A binder for this site on a cupin from Streptomycetaceae faced a chemically mixed surface, with acidic side chains lying among nonpolar ones across strands, loops and a helical stretch. It had to cover the greasy patches without leaving nearby charges stranded away from water. Every structure and effect on binding described here came from computation, none from experiment.

Target sequence: MKESDMAARTYGTKEANWQQFADTRIYIGDLADDGVPKSMGAGFACLHPGDVMEWVPSYDEFIVVLTGRFAVDFEGGSVSAGPHEMVWVEQGEPVAFRADGEKVLIAFGTNPPWQTTPETRASAGMFRPLSASPVD

Starting minibinder: NENYPKLSPEETKKLSKKVFKLARKAVKKAKKFQKSGDGEEKRELRKEIKKIMAELEEILARLEANGLPSKANFVAQLQVLGGVMT

Predicted complex (target, then binder):
Amino acid sequence: MKESDMAARTYGTKEANWQQFADTRIYIGDLADDGVPKSMGAGFACLHPGDVMEWVPSYDEFIVVLTGRFAVDFEGGSVSAGPHEMVWVEQGEPVAFRADGEKVLIAFGTNPPWQTTPETRASAGMFRPLSASPVD
Amino acid sequence: NENYPKLSPEETKKLSKKVFKLARKAVKKAKKFQKSGDGEEKRELRKEIKKIMAELEEILARLEANGLPSKANFVAQLQVLGGVMT
Repeated sequence: MKESDMAARTYGTKEANWQQFADTRIYIGDLADDGVPKSMGAGFACLHPGDVMEWVPSYDEFIVVLTGRFAVDFEGGSVSAGPHEMVWVEQGEPVAFRADGEKVLIAFGTNPPWQTTPETRASAGMFRPLSASPVD
Repeated sequence: NENYPKLSPEETKKLSKKVFKLARKAVKKAKKFQKSGDGEEKRELRKEIKKIMAELEEILARLEANGLPSKANFVAQLQVLGGVMT
């Protein structure tokens, strides 16, 4: 249990709680659990060309591209983003997340925490925990 | 699955777009179901959601037979969101 009276903490990819999505090379690393309840979810994700994660978020999500290029497909189109760009995904919109032509590393935030939503809980069996960071 | 005929590139594109359209429709009806306090409205929404899910499952099976990755997770999520008892 971490001390709860710290105003801020640093979280990195090395200590994130990494999971593999299905049999893909899509990895999602929630921030390390420090025992402090949070109103938002946060983490990192790594995606590789050719892999796709189709998802129906019941949460709002912002995504920041750290390296590479990220794409989101949705009804009516798609968007693509590179480093220093953000993608906003509206809750309730069915999407497909993918790398756009090259390996991508993103950071993300969700409201509420994405792991607490019914659709994420229903898909828990699709995730396999990793013992080490896939990006370090 | 070998039971499905091959799709042309154009047919594949159309079906892929329809997946998003149907999924979005299912989510909207599931939200109305969750908000509804009217038993007859809830019953009708459940029927509509089940019909959309059946059509979606068929399209996804066709796409999978033509080399697209499994969409089982997508269906499972829509069932939970729309299945506030579908």

The binder met the target through helices 1 and 3. Each mutant was built from the working design, the best so far, and compared with it.

Relative to the starting design, I49->V made the predicted interaction stronger. Neither side chain at this helix 2 position kept contact with the target, so the interface offered no explanation. The substitution was carried forward.

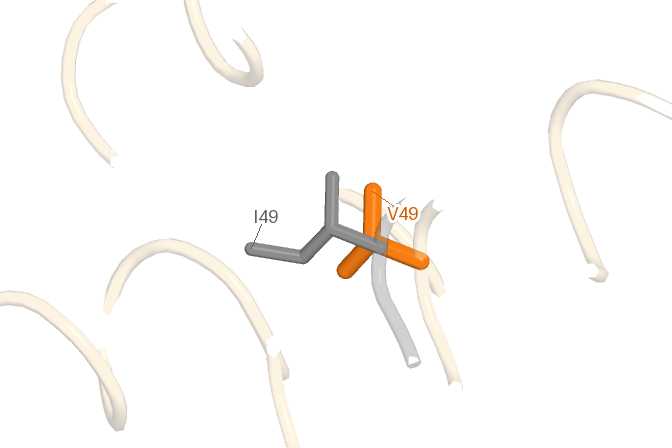
The binder's I49->V, with no target residue in range; close-ups show old side chains in gray, new ones in orange and target residues in blue. Each close-up shows one of several predicted models, with close polar atoms joined by dashes; some don't hold up in repeat predictions, and the text doesn't count them.

S70->L was predicted to be unfavorable for binding. The serine, in helix 3, had only grazed the target's E54, and with leucine the binder could not be placed reliably. The larger side chain may have lacked room.

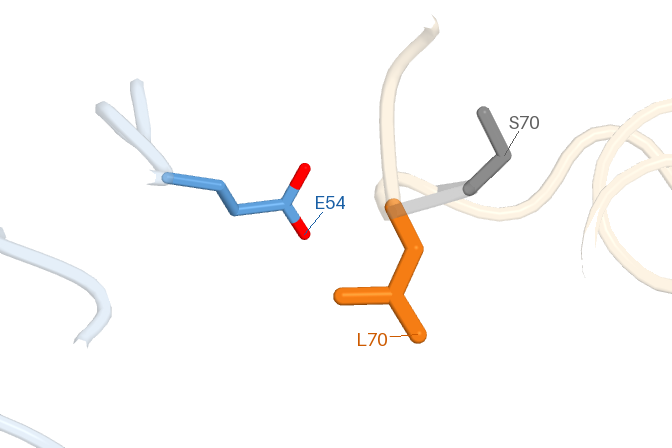
The binder's S70->L beside the target's E54.

Under K14->E, predicted affinity held steady. This helix 1 position had no lasting target contact before or after, which probably explained why reversing its charge mattered so little. K14 stayed.

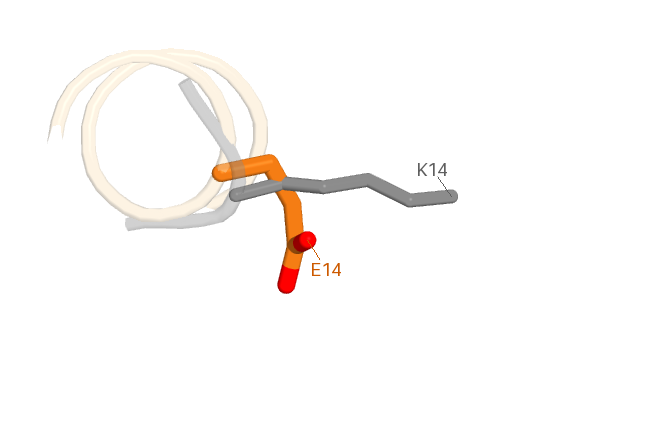
The binder's K14->E, with no target residue nearby.

Together, R24->E, K31->R and F74->L made the modelled interaction much weaker, and left no dependable pose. In helix 1, R24 had formed salt bridges with the target's E75 and E93, while K31 had brushed Q91 and G92. The binder's F74, in helix 3, had rested against the target's E54, W55, V56, P94 and V95. Placing an acid beside two acids and removing an aromatic ring were both plausible costs, but could not be separated.

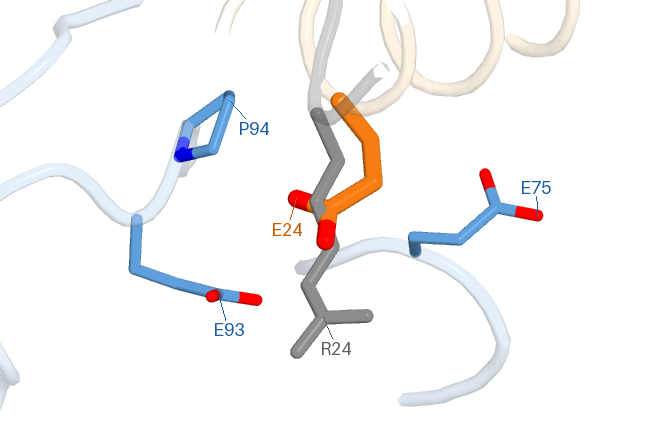
The binder's R24->E with the target's E75, E93 and P94.

The pair F20->R and F74->Y was computed to be unfavorable for binding. The binder's F20, in helix 1, had covered the target's D73 to E75 and P94 to A96, and the mutant's placement was uncertain. Both substitutions brought polar groups to partly nonpolar patches, so either could have been responsible.

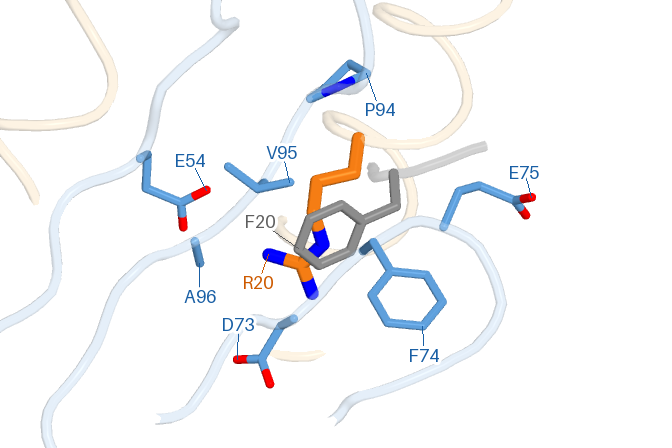
The binder's F20->R with target residues including D73, E75, P94 and V95.

Under F20->A, R24->K and K31->T, predicted affinity went down sharply, with no trustworthy pose. Alanine removed the ring that had lain over the target's P94 and V95, lysine offered E75 and E93 fewer hydrogen-bond donors than arginine, and threonine had less reach toward Q91. Their individual shares remained unknown.

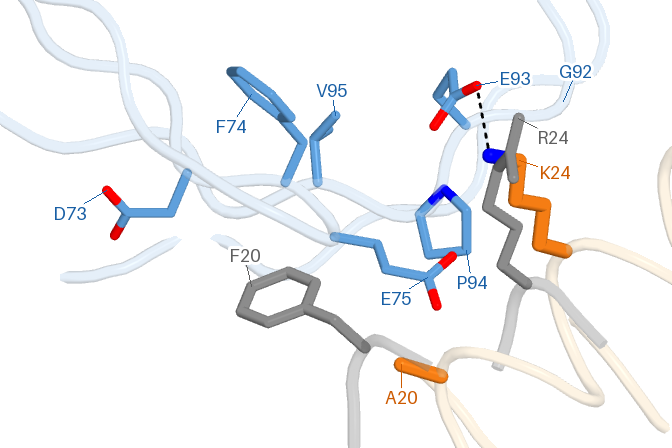
The binder's R24->K and F20->A near the target's E75, E93, P94 and V95.

K42->R with L78->V made the predicted interaction much stronger. Position 42, in helix 2, stayed clear of the target, while V78, in helix 3, lightly touched the target's V56, which leucine had not. The binder's K31 gained a hydrogen bond to Q91, its Q77 gained one to the E119 backbone, and its L81 reached V56, although F20 lost D73. The smaller valine perhaps let helix 3 settle closer, but neither substitution was tested alone. Both entered the working design.

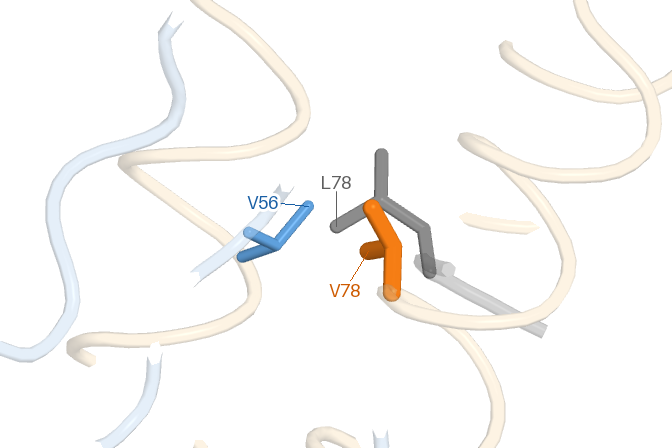
The binder's L78->V beside the target's V56.

K21->Y with L81->N was predicted to be strongly unfavorable. K21, in helix 1, had lain against the target's acidic E75, which tyrosine only skimmed. L81, in helix 3, had touched the target's V56 and E119; asparagine kept V56 and hydrogen-bonded to its backbone, but lost E119. The new bond apparently did not repay the combined loss of positive charge and nonpolar surface.

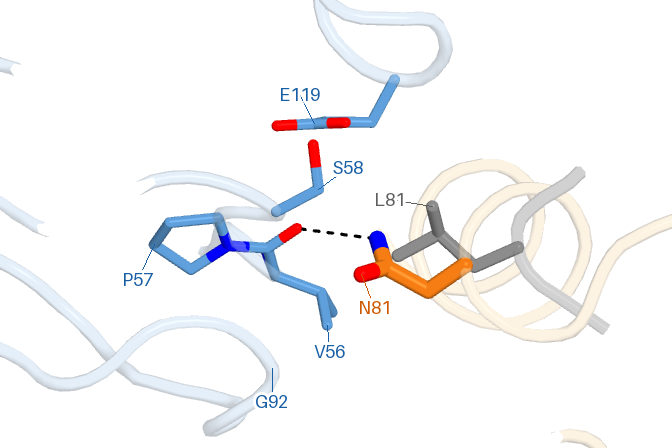
The binder's L81->N near the target's V56, S58 and E119.

Under K13->E, K35->R and K47->R, computed affinity was about unchanged. These positions in helices 1 and 2 had no stable target contacts in either form, and the substitutions were not kept.

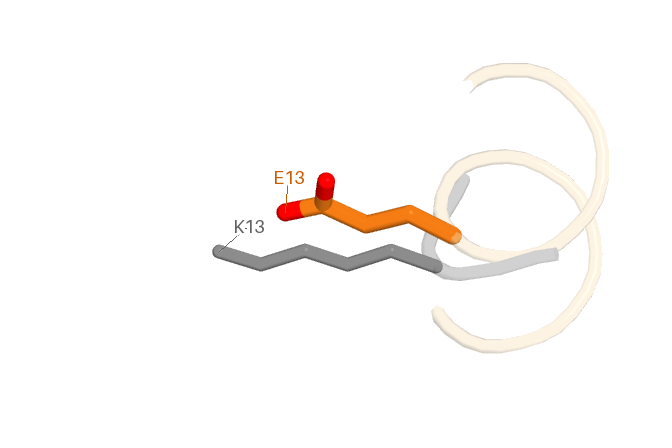
The binder's K13->E, with no target residue close enough to draw.

Relative to the working design, K71->R, Q77->D and L81->Q, all in helix 3, made the predicted interaction far weaker and the pose unreliable. K71 had formed a salt bridge with the target's E54, and Q77 had hydrogen-bonded to S123 and the backbones of V56 and E119. Aspartate was shorter and lacked the amide's donor group, making it a suspect, though the bulkier R71 or polar Q81 could also have contributed.

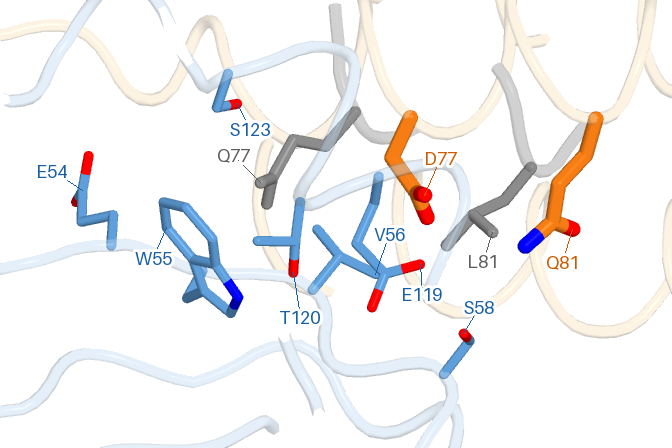
The binder's Q77->D and L81->Q, laid onto the earlier pose, near the target's W55, V56, E119 and S123.

F20->N alone was highly unfavorable for modelled binding. The phenyl ring had sat against the target's own F74, P94, V95 and A96, and with asparagine no convincing placement emerged. A small polar amide was probably a poor cover for this nonpolar patch.

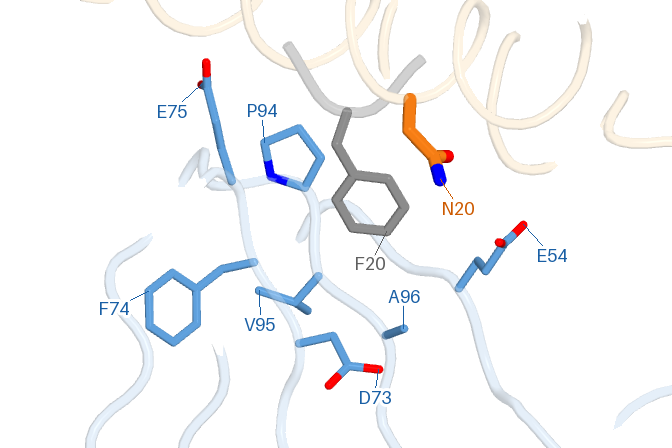
The binder's F20->N with target residues including F74, P94, V95 and A96.

Under K29->L, R62->I and Q79->L, predicted affinity went up. These positions, one in each helix, made no persistent target contact before or after. Elsewhere, the binder's F20, K31 and L81 gained contact with the target's E54, Q91 and S58, respectively, while F20 lost the target's F74 and R24 stopped lying against E93. The effect was presumably indirect and could not be assigned to one substitution. All three were carried forward.

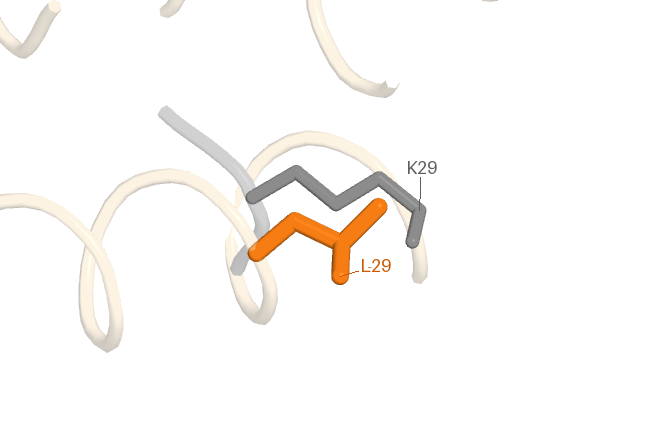
The binder's K29->L, with no target residue within drawing range.

F74->W with V78->N made the computed interaction much weaker, leaving the binder's position in doubt. Its F74 had fitted against the target's E54, W55, V56 and P94, and V78 had by then settled against V56. Tryptophan may have been too large, asparagine too polar, or both.

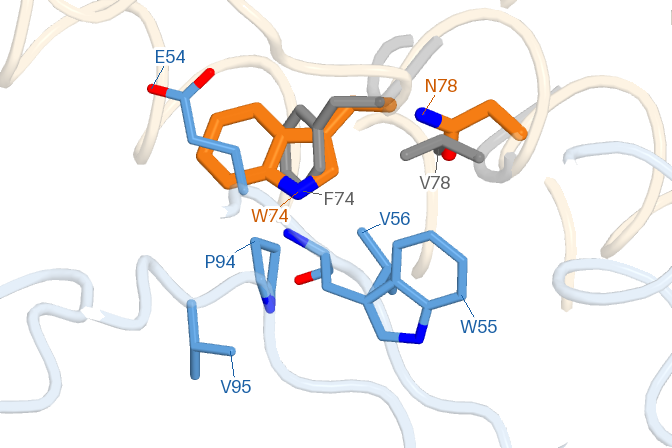
The binder's F74->W and V78->N near the target's W55, V56 and P94.

F20->M was predicted to be roughly neutral for binding. Methionine kept the target's E54 but gave up P94 and V95, and other helix 1 contacts shifted. The binder's K28 replaced R24 in the salt bridge to E75, V27 replaced A23 against P94, K21 left E75, and K31 hydrogen-bonded to the G92 backbone. These exchanges seemed to balance, suggesting that a sizable nonpolar side chain could serve without a ring. F20 was retained.

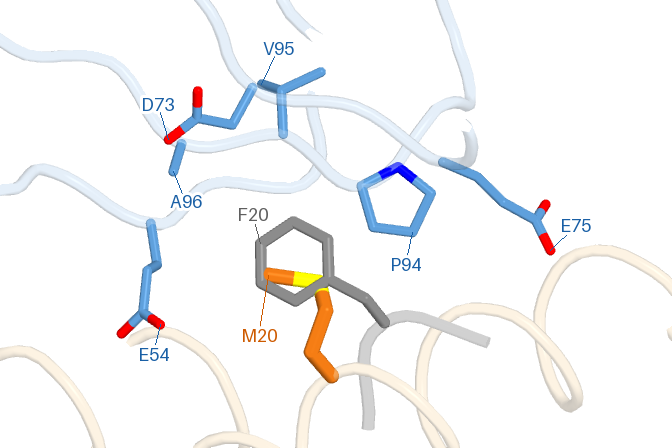
The binder's F20->M with the target's E54, E75, P94 and V95.

Under S16->P, expected affinity went down. Both residues only brushed the target's E54, and the binder even gained contacts, from F20 to the target's F74 and from S70 to F21. Contacts did not explain the loss, but proline lacks a backbone NH and may have disturbed helix 1.

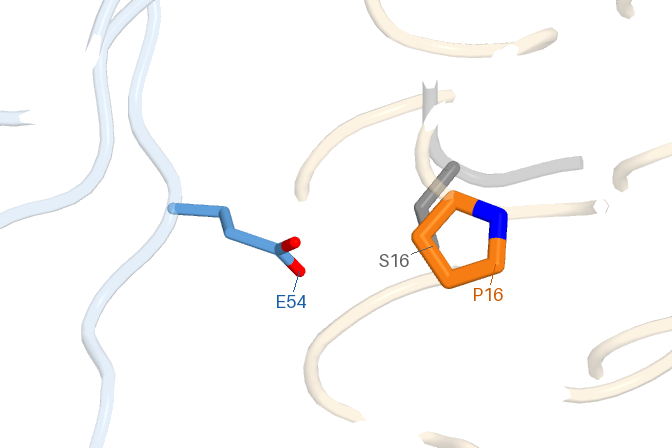
The binder's S16->P beside the target's E54.

L63->Y made the predicted interaction stronger. Neither residue at this helix 2 position engaged the target, so the contacts left the gain unexplained. The tyrosine joined the working design.

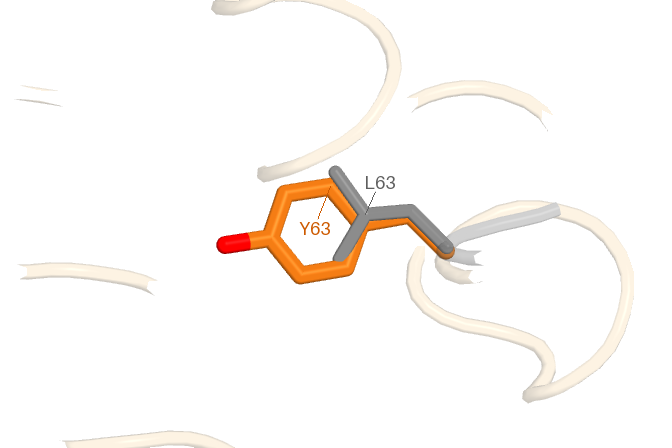
The binder's L63->Y, with no target residue nearby.

S70->A was about neutral for computed binding. Alanine touched the target's F21 as serine had, and the binder's V80 picked up A122. Set beside the leucine mutant, this suggested that small size mattered more than the hydroxyl. S70 stayed.

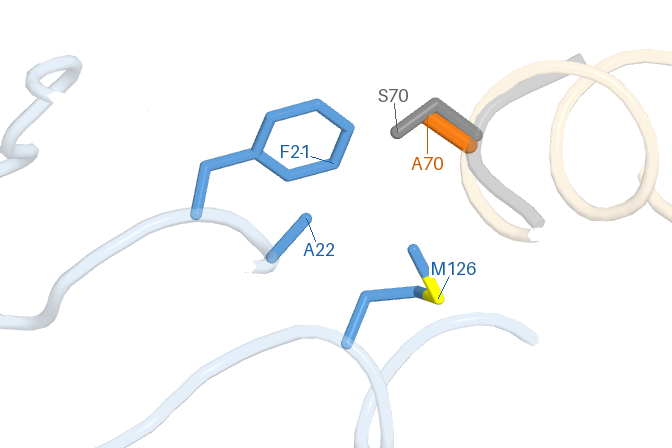
The binder's S70->A near the target's F21, A22 and M126.

Under S70->A and F74->E, predicted affinity fell. A70 again touched the target's F21, while the binder's E74 kept W55 and V56, lost P94 and put negative charge close to E54. The binder's F20 also shifted from E54 toward the target's D73 and F74. Since S70->A alone had been neutral, the glutamate was the likely cause, through repulsion and lost nonpolar cover.

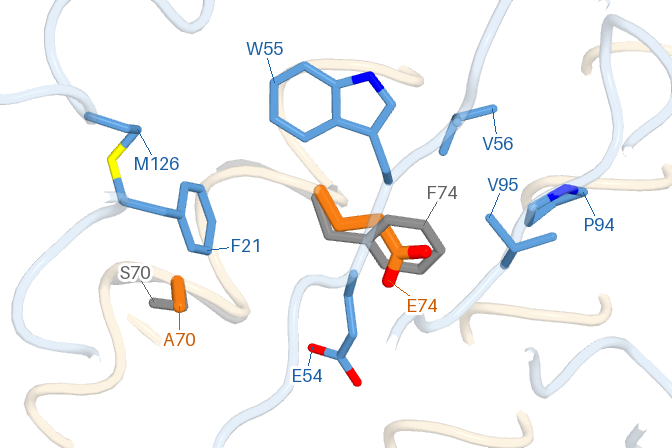
The binder's F74->E and S70->A with the target's F21, E54, W55, V56 and P94.

K21->R with Q77->E made the modelled interaction weaker. R21 lay against the target's E75 as lysine had. E77 kept hydrogen bonds to the target's S123 and V56 backbone, but lost the one to the E119 backbone and brought an acid near that glutamate. This made position 77 the likelier cause, though it was not isolated.

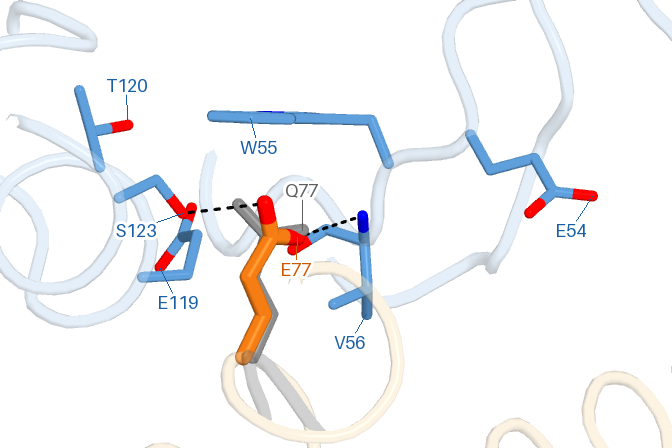
The binder's Q77->E with the target's W55, V56, E119 and S123.

The best design overall carried K29->L, K42->R, I49->V, R62->I, L63->Y, L78->V and Q79->L. It was predicted to bind far more strongly than the start, with a confidently modelled interface.

Final sequence: NENYPKLSPEETKKLSKKVFKLARKAVKLAKKFQKSGDGEERRELRKEVKKIMAELEEILAIYEANGLPSKANFVAQVLVLGGVMT

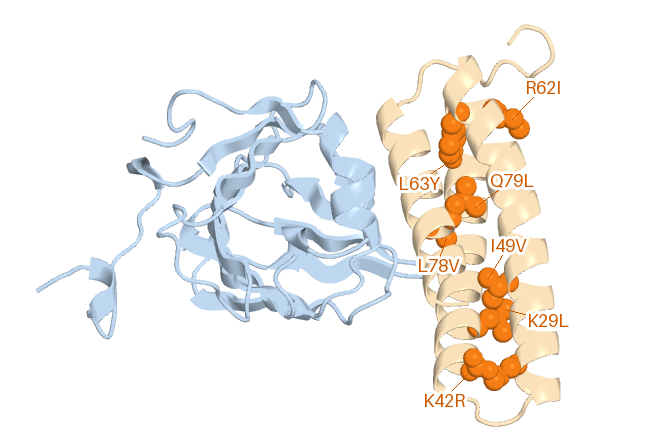
The final complex, with the target pale blue, the binder pale orange and side chains that differ from the start as orange spheres.

For this target, the predictions favored two nonpolar anchors on the binder: phenylalanine or methionine at 20, facing the target's E54 to V95 region, and phenylalanine at 74, against W55, V56 and P94. They favored a small residue at 70, beside the target's F21. Mutants with combined substitutions also pointed, less certainly, to valine at 78 and leucine at 81 near V56, a neutral glutamine at 77 for hydrogen bonding, and positive side chains at 21, 24 and 71 facing the target's E75, E93 and E54. The predictions argued against polar anchors, acids beside the target's glutamates, bulk at 70 and proline at 16. They favored keeping these interface contacts while varying the positions around and behind them.